# Mutating an antibody Fv against a Dysgonomonas DUF2786 domain-containing protein

Target, the DUF2786 domain-containing protein from Dysgonomonas: MTKSDLIRKIKLILKHDNINKAENAGAKQGLEKALEILESNQRDLSGLDELDTTQAKAIAKFAIDFNNMKHNGEFFVALGESIEGKVPDEQFYKKLWKIMDEQNKKS

Starting Fv, with heavy (HC) and light (LC) chains each numbered sequentially: VH: QVQLQQPGAELVQPGTSVRLSCKASGYTFTRYDMHWVKQRPGQGLEWIGEIIPEIDKINYNEKFKTKATLTVDKSSSTAYMQLSSLTSEDSAVYYCTRLDYDTNALDYWGQGTLVTVSA VL: DIQMTQSPASLSASVGETVTITCRASGNINNYLAWYQQKQGKSPQLLVYNANNLADGVPSRFSGSESGTQYSLKINSLQPEDFGSYYCQHSRYSSSTFGSGTKLELK

Co-folded model of the target and the binder:
Amino acid sequence: MTKSDLIRKIKLILKHDNINKAENAGAKQGLEKALEILESNQRDLSGLDELDTTQAKAIAKFAIDFNNMKHNGEFFVALGESIEGKVPDEQFYKKLWKIMDEQNKKS
Amino acid sequence: QVQLQQPGAELVQPGTSVRLSCKASGYTFTRYDMHWVKQRPGQGLEWIGEIIPEIDKINYNEKFKTKATLTVDKSSSTAYMQLSSLTSEDSAVYYCTRLDYDTNALDYWGQGTLVTVSA
Amino acid sequence: DIQMTQSPASLSASVGETVTITCRASGNINNYLAWYQQKQGKSPQLLVYNANNLADGVPSRFSGSESGTQYSLKINSLQPEDFGSYYCQHSRYSSSTFGSGTKLELK
Repeated sequence: MTKSDLIRKIKLILKHDNINKAENAGAKQGLEKALEILESNQRDLSGLDELDTTQAKAIAKFAIDFNNMKHNGEFFVALGESIEGKVPDEQFYKKLWKIMDEQNKKS
Repeated sequence: QVQLQQPGAELVQPGTSVRLSCKASGYTFTRYDMHWVKQRPGQGLEWIGEIIPEIDKINYNEKFKTKATLTVDKSSSTAYMQLSSLTSEDSAVYYCTRLDYDTNALDYWGQGTLVTVSA
Repeated sequence: DIQMTQSPASLSASVGETVTITCRASGNINNYLAWYQQKQGKSPQLLVYNANNLADGVPSRFSGSESGTQYSLKINSLQPEDFGSYYCQHSRYSSSTFGSGTKLELK
């Protein structure tokens, strides 16, 4: 997917009512940071320490990795489906863990 | 060519309702959000709300939540806003305008519909 | 909730002068700020998006800038066609706010 398509997808997730649920606070913060990273084409890890949760940091790191051409943005599609209620939360965390594990092996 | 076509004027009675139309052309209707903006004579711009066709979501300015109802007809690429229980305070120009996600800005505007609520 | 304070409300200037219009956000809006020009009897037109990017076809005498939460529109060497009203707009997430406007009049 193109960067423009990814940015649009993230903005649509942030417009969904479920983003404001308490369990999604880390995802919301991470997605907000991810937009900042994608729109600026940031490629280093600066500013991630300011994020409150491991989830927020991981989401922001996926945006950095996208800018570095390390993946195709499928993580954000899966995250959107979880927030929209299309995939149970347990299944989303399994997908997130698997994606993060595979990325650590490639870095 | 992106175009947003609005009727020029509506003359309406107090206490009635009116439905304003905005026909879009020249772009993929569902990839952009439609916004509505009120401007009373000699006054500034006031955001009424947005409708997001891709996820069937509407976000209102709280001030307008009971006054305005936003809908779309995707098959005709037309957005609508219904204004209810009209009073003289509703006499204004009403613009439709689209949001571009790449710029986060309202890049194309209709010519506006002048709604006049006469006693 | 983020509030936008636009100043001045009105401004008189001569052709050839340089003017600056400001909007202050009550919180961080990550440069999601646009400027619009509205000439008498016309629809608004986008001038600047994301705080400092000129829209297509906008003359280079217009520029946007930011410092913290303060955003500025500068018009160098005013031309007769520049008189009218100017509005800033913040649009982040599921809400939007216009500034109160600045009426730029010929002195």

All structures and mutation effects here come from computation, and none is measured experimentally.

## Step 1: HC Arg31Leu

HC Arg31Leu ranks far worse than the starting design, which remains the parent. In CDR-H1, Arg31 forms a salt bridge with target Asp5. It also lies against target Arg8, despite their like charges, and hydrogen-bonds to it through the backbone. The mutant cannot be placed reliably, possibly because leucine has no charge to pair with the aspartate.

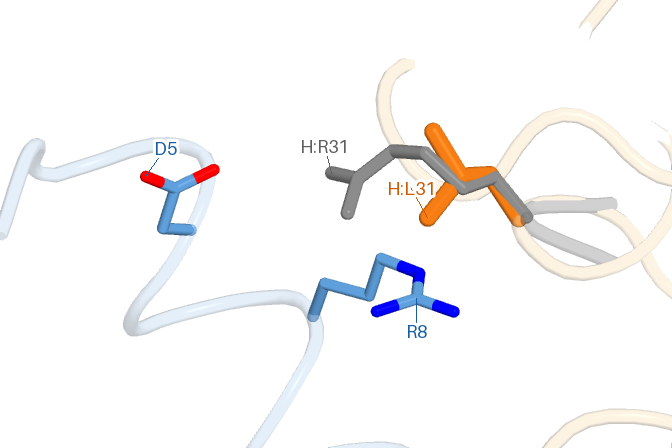
HC Arg31Leu beside target Asp5 and Arg8, with the old side chain gray, the new one orange and target residues blue. The close-ups each come from a single predicted structure, whose polar contacts are dashed; the description keeps to bonds found in a majority of the models.

## Step 2: HC Arg31His + HC Ile52Tyr + LC Tyr32Arg

With HC Arg31His + HC Ile52Tyr + LC Tyr32Arg, predicted affinity falls sharply. The mutations replace the partner of target Asp5, a CDR-H2 isoleucine resting on target Lys15, and a CDR-L1 tyrosine grazing target Leu35 and Glu39. No dependable complex emerges, and the three effects cannot be separated here.

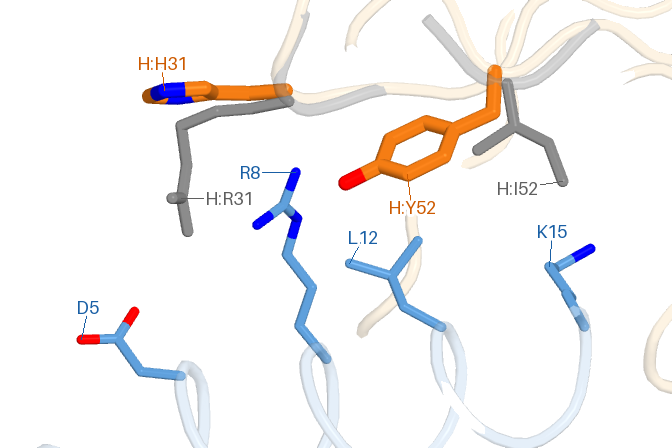
HC Arg31His + HC Ile52Tyr overlaid on the parent's pose, with target Asp5, Arg8, Leu12 and Lys15.

## Step 3: LC Ser91His

LC Ser91His is a better predicted binder and becomes the parent. The CDR-L3 serine has no persistent target contact, whereas histidine hydrogen-bonds to target Lys15. Packing also appears between LC Tyr93 and that lysine, and between HC Glu54 and target Arg8. These gains seem to outweigh a lost hydrogen bond from HC Asn104 to target Lys11.

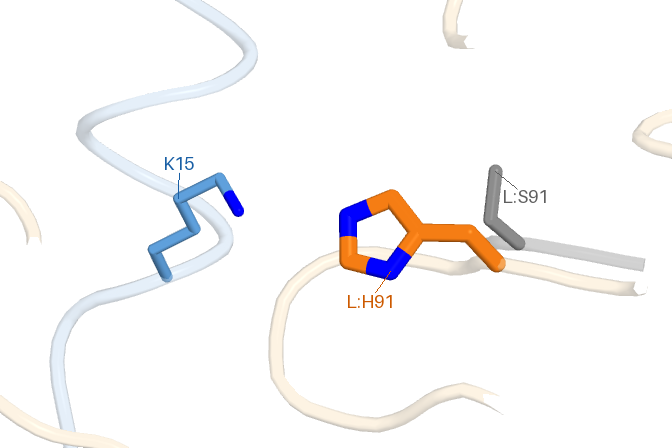
LC Ser91His with target Lys15.

## Step 4: LC Tyr93Val

The modelled interaction gets weaker with LC Tyr93Val. At this CDR-L3 position, valine keeps the contacts with target Leu14 and Lys15 but loses those with Glu32 and Leu35, suggesting it is too short to span the patch. The LC His91 hydrogen bond also disappears, and new contacts from HC Ile55 and LC Tyr32 do not compensate.

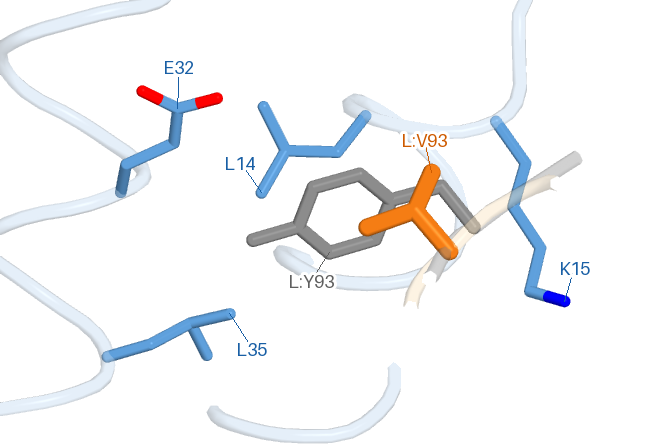
LC Tyr93Val with target Leu14, Lys15, Glu32 and Leu35.

## Step 5: HC Thr103Tyr + LC Asn31Leu + LC Tyr93Trp

Predicted affinity rises with HC Thr103Tyr + LC Asn31Leu + LC Tyr93Trp, and all three carry forward. Tryptophan covers target Lys11 as well as Leu14, Lys15 and Leu35, and hydrogen-bonds to target Glu32. LC Tyr32 gains a hydrogen bond to target Glu39, while HC Glu54 stops packing against target Arg8.

Neither HC position 103 nor LC position 31 engages the target consistently, before or after. The broad indole ring is therefore the likeliest contributor, but this step does not isolate it.

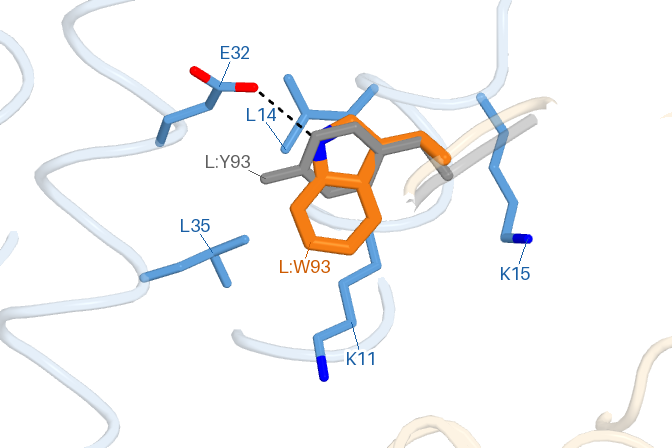
LC Tyr93Trp with target Lys11, Leu14, Lys15, Glu32 and Leu35.

## Step 6: HC Ile55Gly + HC Asn59Tyr + HC Asp102Glu

HC Ile55Gly + HC Asn59Tyr + HC Asp102Glu gives a much poorer predicted binder. In the parent, the two CDR-H2 residues only brush the target, while Asp102 in CDR-H3 hydrogen-bonds to target Ser4. The mutant's placement is too uncertain to tell whether added flexibility, added bulk or the longer acid is responsible.

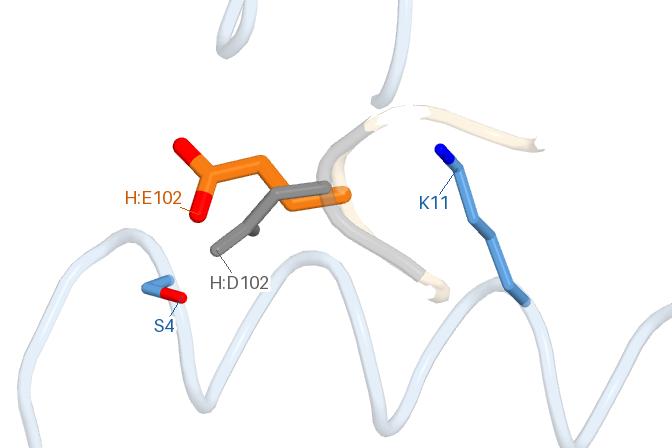
HC Asp102Glu overlaid on the parent's pose, with target Ser4 and Lys11.

## Step 7: LC Asn30Gly

LC Asn30Gly ranks about the same, so the parent stays. This CDR-L1 asparagine only skims target Glu36, and glycine makes no lasting contact, so the side chain appears to contribute little.

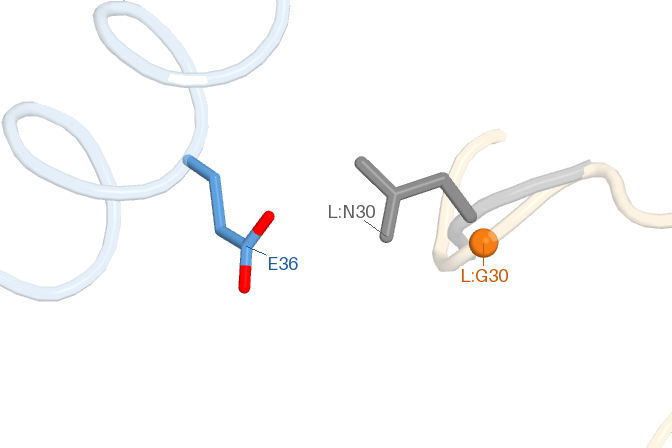
LC Asn30Gly with target Glu36.

## Step 8: LC Tyr32Arg

On its own, LC Tyr32Arg makes the modelled interaction much weaker. Tyrosine's hydrogen bond to target Glu39 is lost, and arginine makes only glancing contact with target Leu35 and Glu39. An opposite charge nearby does not guarantee a salt bridge, and the rigid tyrosine ring may position its donor better.

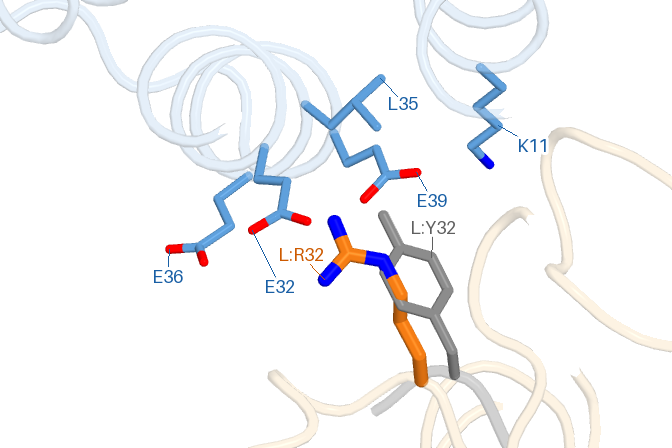
LC Tyr32Arg with target Lys11, Glu32, Leu35, Glu36 and Glu39.

## Step 9: HC Asp33Trp

Predicted affinity falls steeply with HC Asp33Trp. The CDR-H1 aspartate forms a salt bridge with target Lys15, and the mutant finds no convincing orientation. Tryptophan removes the complementary charge and probably crowds the lysine.

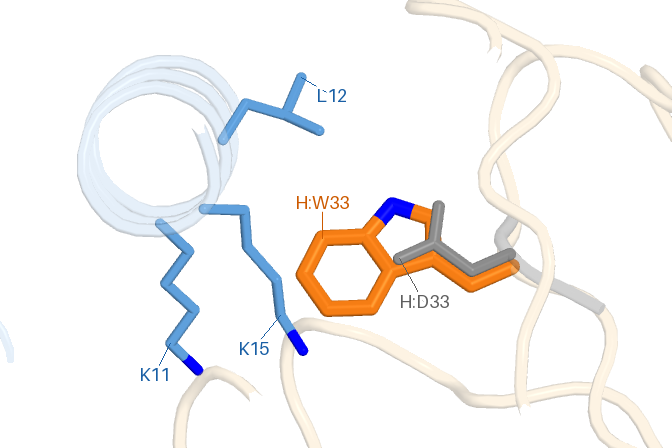
HC Asp33Trp with target Lys11, Leu12 and Lys15.

## Step 10: HC Leu99Gln

HC Leu99Gln ranks worse. The CDR-H3 leucine hardly reaches target Lys15, whereas glutamine hydrogen-bonds to it. HC Asn104 also bonds to target Lys11, and LC Arg92 pairs with target Glu32. However, the links from HC Arg31 to target Asp5 and from HC Asp102 to target Ser4 break. The hold on that end of the helix may matter more than the added bonds.

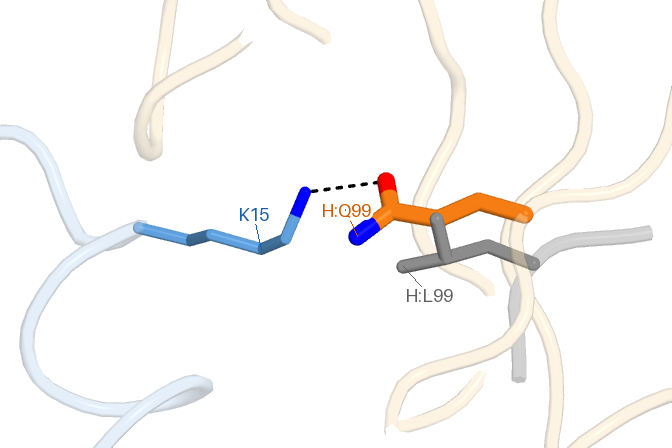
HC Leu99Gln with target Lys15.

## Step 11: HC Leu99Pro

HC Leu99Pro is a far poorer predicted binder. Leucine's contact with target Lys15 is marginal, yet the proline mutant yields no trustworthy complex. Together with the glutamine result, this suggests that leucine supports the shape of CDR-H3.

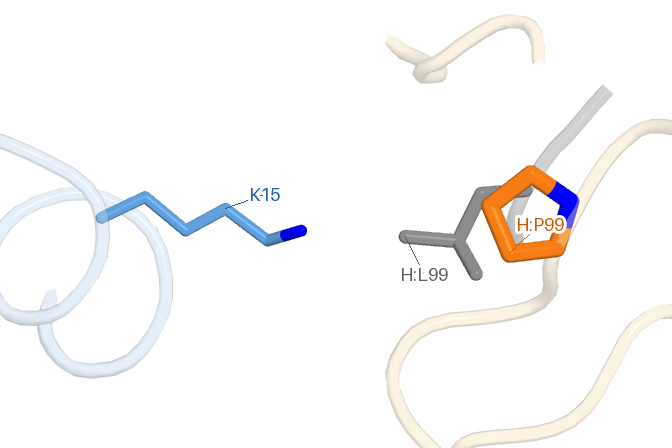
HC Leu99Pro with target Lys15.

## Step 12: HC Glu50Pro

The modelled interaction weakens greatly with HC Glu50Pro. The CDR-H2 glutamate forms a salt bridge with target Lys15, and the mutant has no well-defined placement. Proline removes the charge, but it also restricts the backbone and lacks an amide hydrogen, so the cause may be structural.

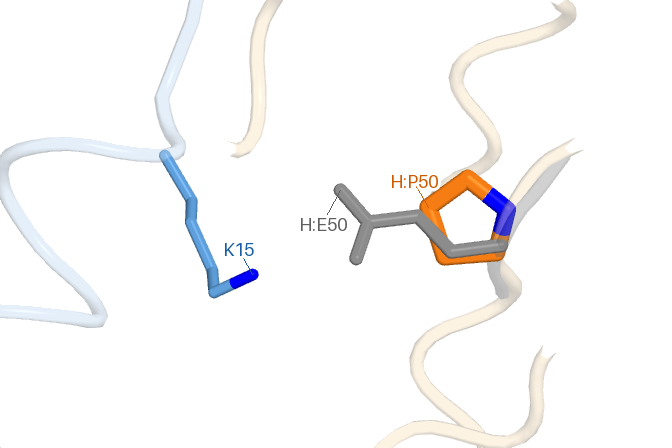
HC Glu50Pro overlaid on the parent's pose, with target Lys15.

## Step 13: HC Glu50Asp

HC Glu50Asp ranks better and becomes the parent. The shorter acid gives up the salt bridge to target Lys15, and LC Trp93 loses its backbone hydrogen bond there. In exchange, HC Ile55 settles against that lysine and HC Lys57 hydrogen-bonds to its backbone. Aspartate may let CDR-H2 fit more closely, and the lost bridge alone seems not to explain the proline result.

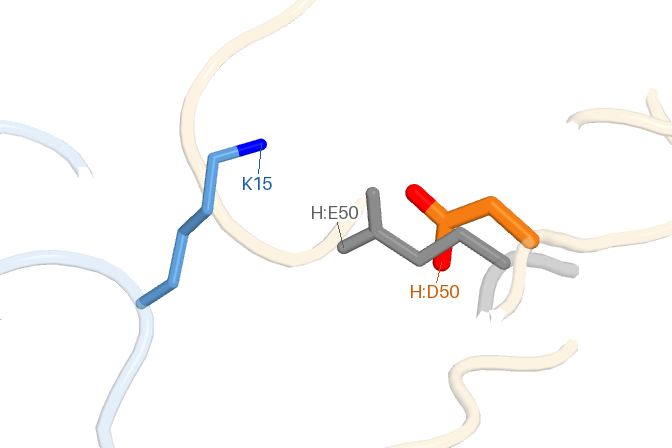
HC Glu50Asp with target Lys15.

## Step 14: HC Asp33Gly + HC Tyr101Phe + HC Asp102Ile

HC Asp33Gly + HC Tyr101Phe + HC Asp102Ile brings a large fall in predicted affinity. It removes the acids that meet target Lys15 and Ser4, along with the hydroxyl of a CDR-H3 tyrosine lying along the target helix. No credible complex forms in the model. Lost polar contacts are a plausible cause, though no mutation can be singled out.

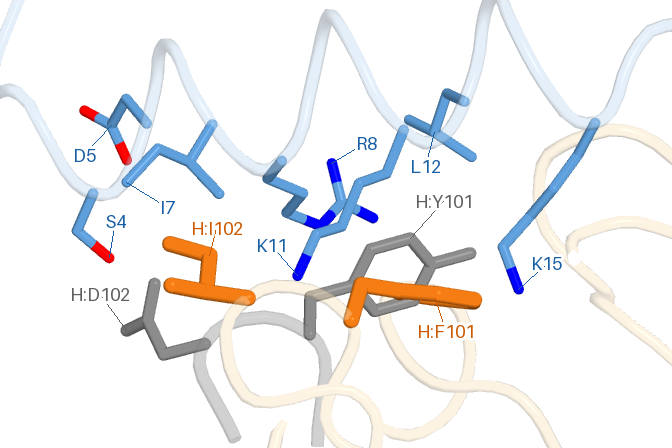
HC Tyr101Phe + HC Asp102Ile overlaid on the parent's pose, with target Ser4, Asp5, Ile7, Arg8, Lys11, Leu12 and Lys15.

## Step 15: LC Arg92Tyr

LC Arg92Tyr ranks far worse. In the parent, this CDR-L3 arginine only grazes target Glu32. Tyrosine hydrogen-bonds to that glutamate, while LC Trp93 loses its own bond to it. Competition between the neighbours or the loss of positive charge may contribute, but the contacts do not explain so large a drop.

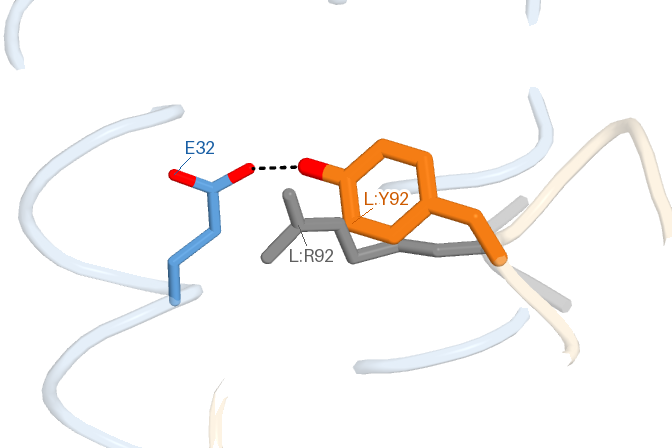
LC Arg92Tyr with target Glu32.

## Step 16: LC Trp93Asn

LC Trp93Asn is a poorer predicted binder. Asparagine still meets target Leu14 and makes a backbone hydrogen bond to Lys15, but loses the packing against target Lys11, Lys15 and Leu35 and the bond to Glu32. HC Asn104 and LC Tyr32 gain contacts, yet, as with valine, the smaller side chain apparently leaves too much uncovered.

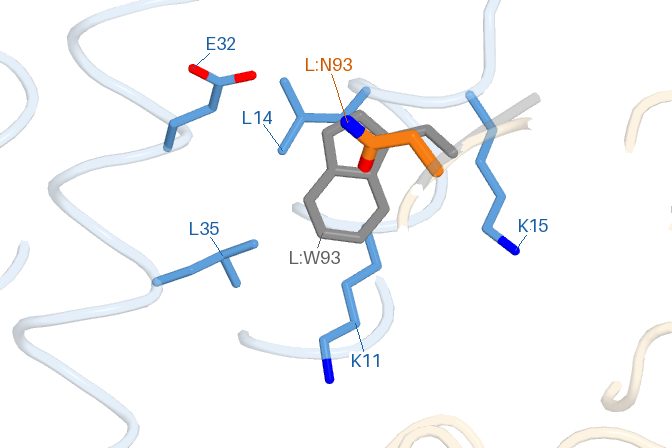
LC Trp93Asn with target Lys11, Leu14, Lys15, Glu32 and Leu35.

## Step 17: HC Tyr101Ile

With HC Tyr101Ile, the modelled interaction gets far weaker. Isoleucine retains the packing against target Arg8, Lys11, Leu12 and Lys15, and the backbone bond to Lys11. The losses lie elsewhere: HC Arg31, HC Asp102 and LC Tyr32 lose their bonds to target Asp5, Ser4 and Glu39, respectively. Tyrosine may therefore set how the whole Fv sits.

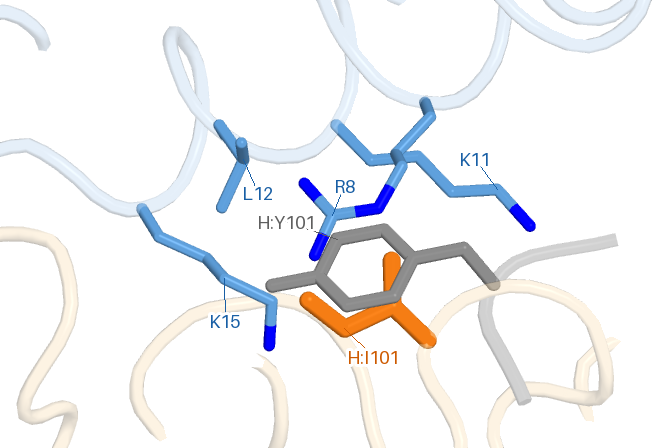
HC Tyr101Ile with target Arg8, Lys11, Leu12 and Lys15.

## Step 18: HC Arg31Gln + HC Asp102Leu + LC Trp93Tyr

Predicted affinity falls heavily with HC Arg31Gln + HC Asp102Leu + LC Trp93Tyr. Glutamine rests on target Arg8 but loses the backbone bond there and the salt bridge to Asp5. Leucine trades the hydrogen bond to target Ser4 for packing against Ser4 and Ile7. Tyrosine packs only against target Leu14, with a backbone bond to Lys15 and no bond to Glu32. These losses probably combine to outweigh new contacts from HC Lys57 and HC Asn104.

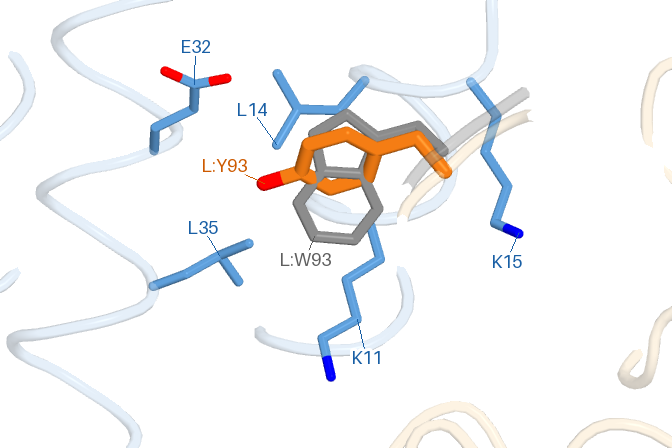
LC Trp93Tyr with target Lys11, Leu14, Lys15, Glu32 and Leu35.

## Final design

The best design is the parent from step 13: VH: QVQLQQPGAELVQPGTSVRLSCKASGYTFTRYDMHWVKQRPGQGLEWIGDIIPEIDKINYNEKFKTKATLTVDKSSSTAYMQLSSLTSEDSAVYYCTRLDYDYNALDYWGQGTLVTVSA VL: DIQMTQSPASLSASVGETVTITCRASGNINLYLAWYQQKQGKSPQLLVYNANNLADGVPSRFSGSESGTQYSLKINSLQPEDFGSYYCQHHRWSSSTFGSGTKLELK

It carries HC Glu50Asp + HC Thr103Tyr + LC Asn31Leu + LC Ser91His + LC Tyr93Trp. It ranks far better than the start, and its interface is predicted with moderate confidence.

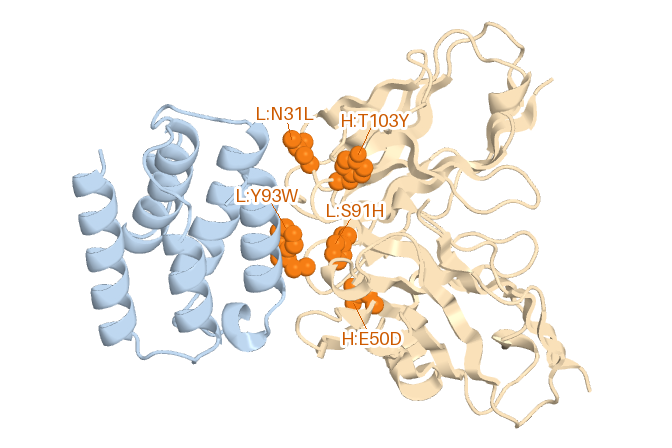
The final complex, with the target pale blue, the binder pale orange and side chains that differ from the start as orange spheres.

## What this target wants

The predictions favor surrounding target Lys15 with an acid at HC 33, histidine at LC 91 and aliphatic packing from HC Ile52 and Ile55. They also favor large aromatics against the helices: tyrosine at HC 101, and tryptophan at LC 93 reaching from target Lys11 to Leu35.

Around this core, the preferred design pairs HC Arg31 with target Asp5, HC Glu54 with target Arg8, HC Lys57 with target Asp17, HC Asp102 with target Ser4, and LC Tyr32 with target Glu39. Aspartate at HC 50, leucine at HC 99 and arginine at LC 92 are favored despite little direct contact.

The predictions disfavor proline at HC 50 or 99, leucine at HC 31, tryptophan at HC 33, arginine at LC 32, and smaller nonaromatic residues at HC 101 or LC 93. A new hydrogen bond can come with lower predicted affinity when established contacts are lost elsewhere.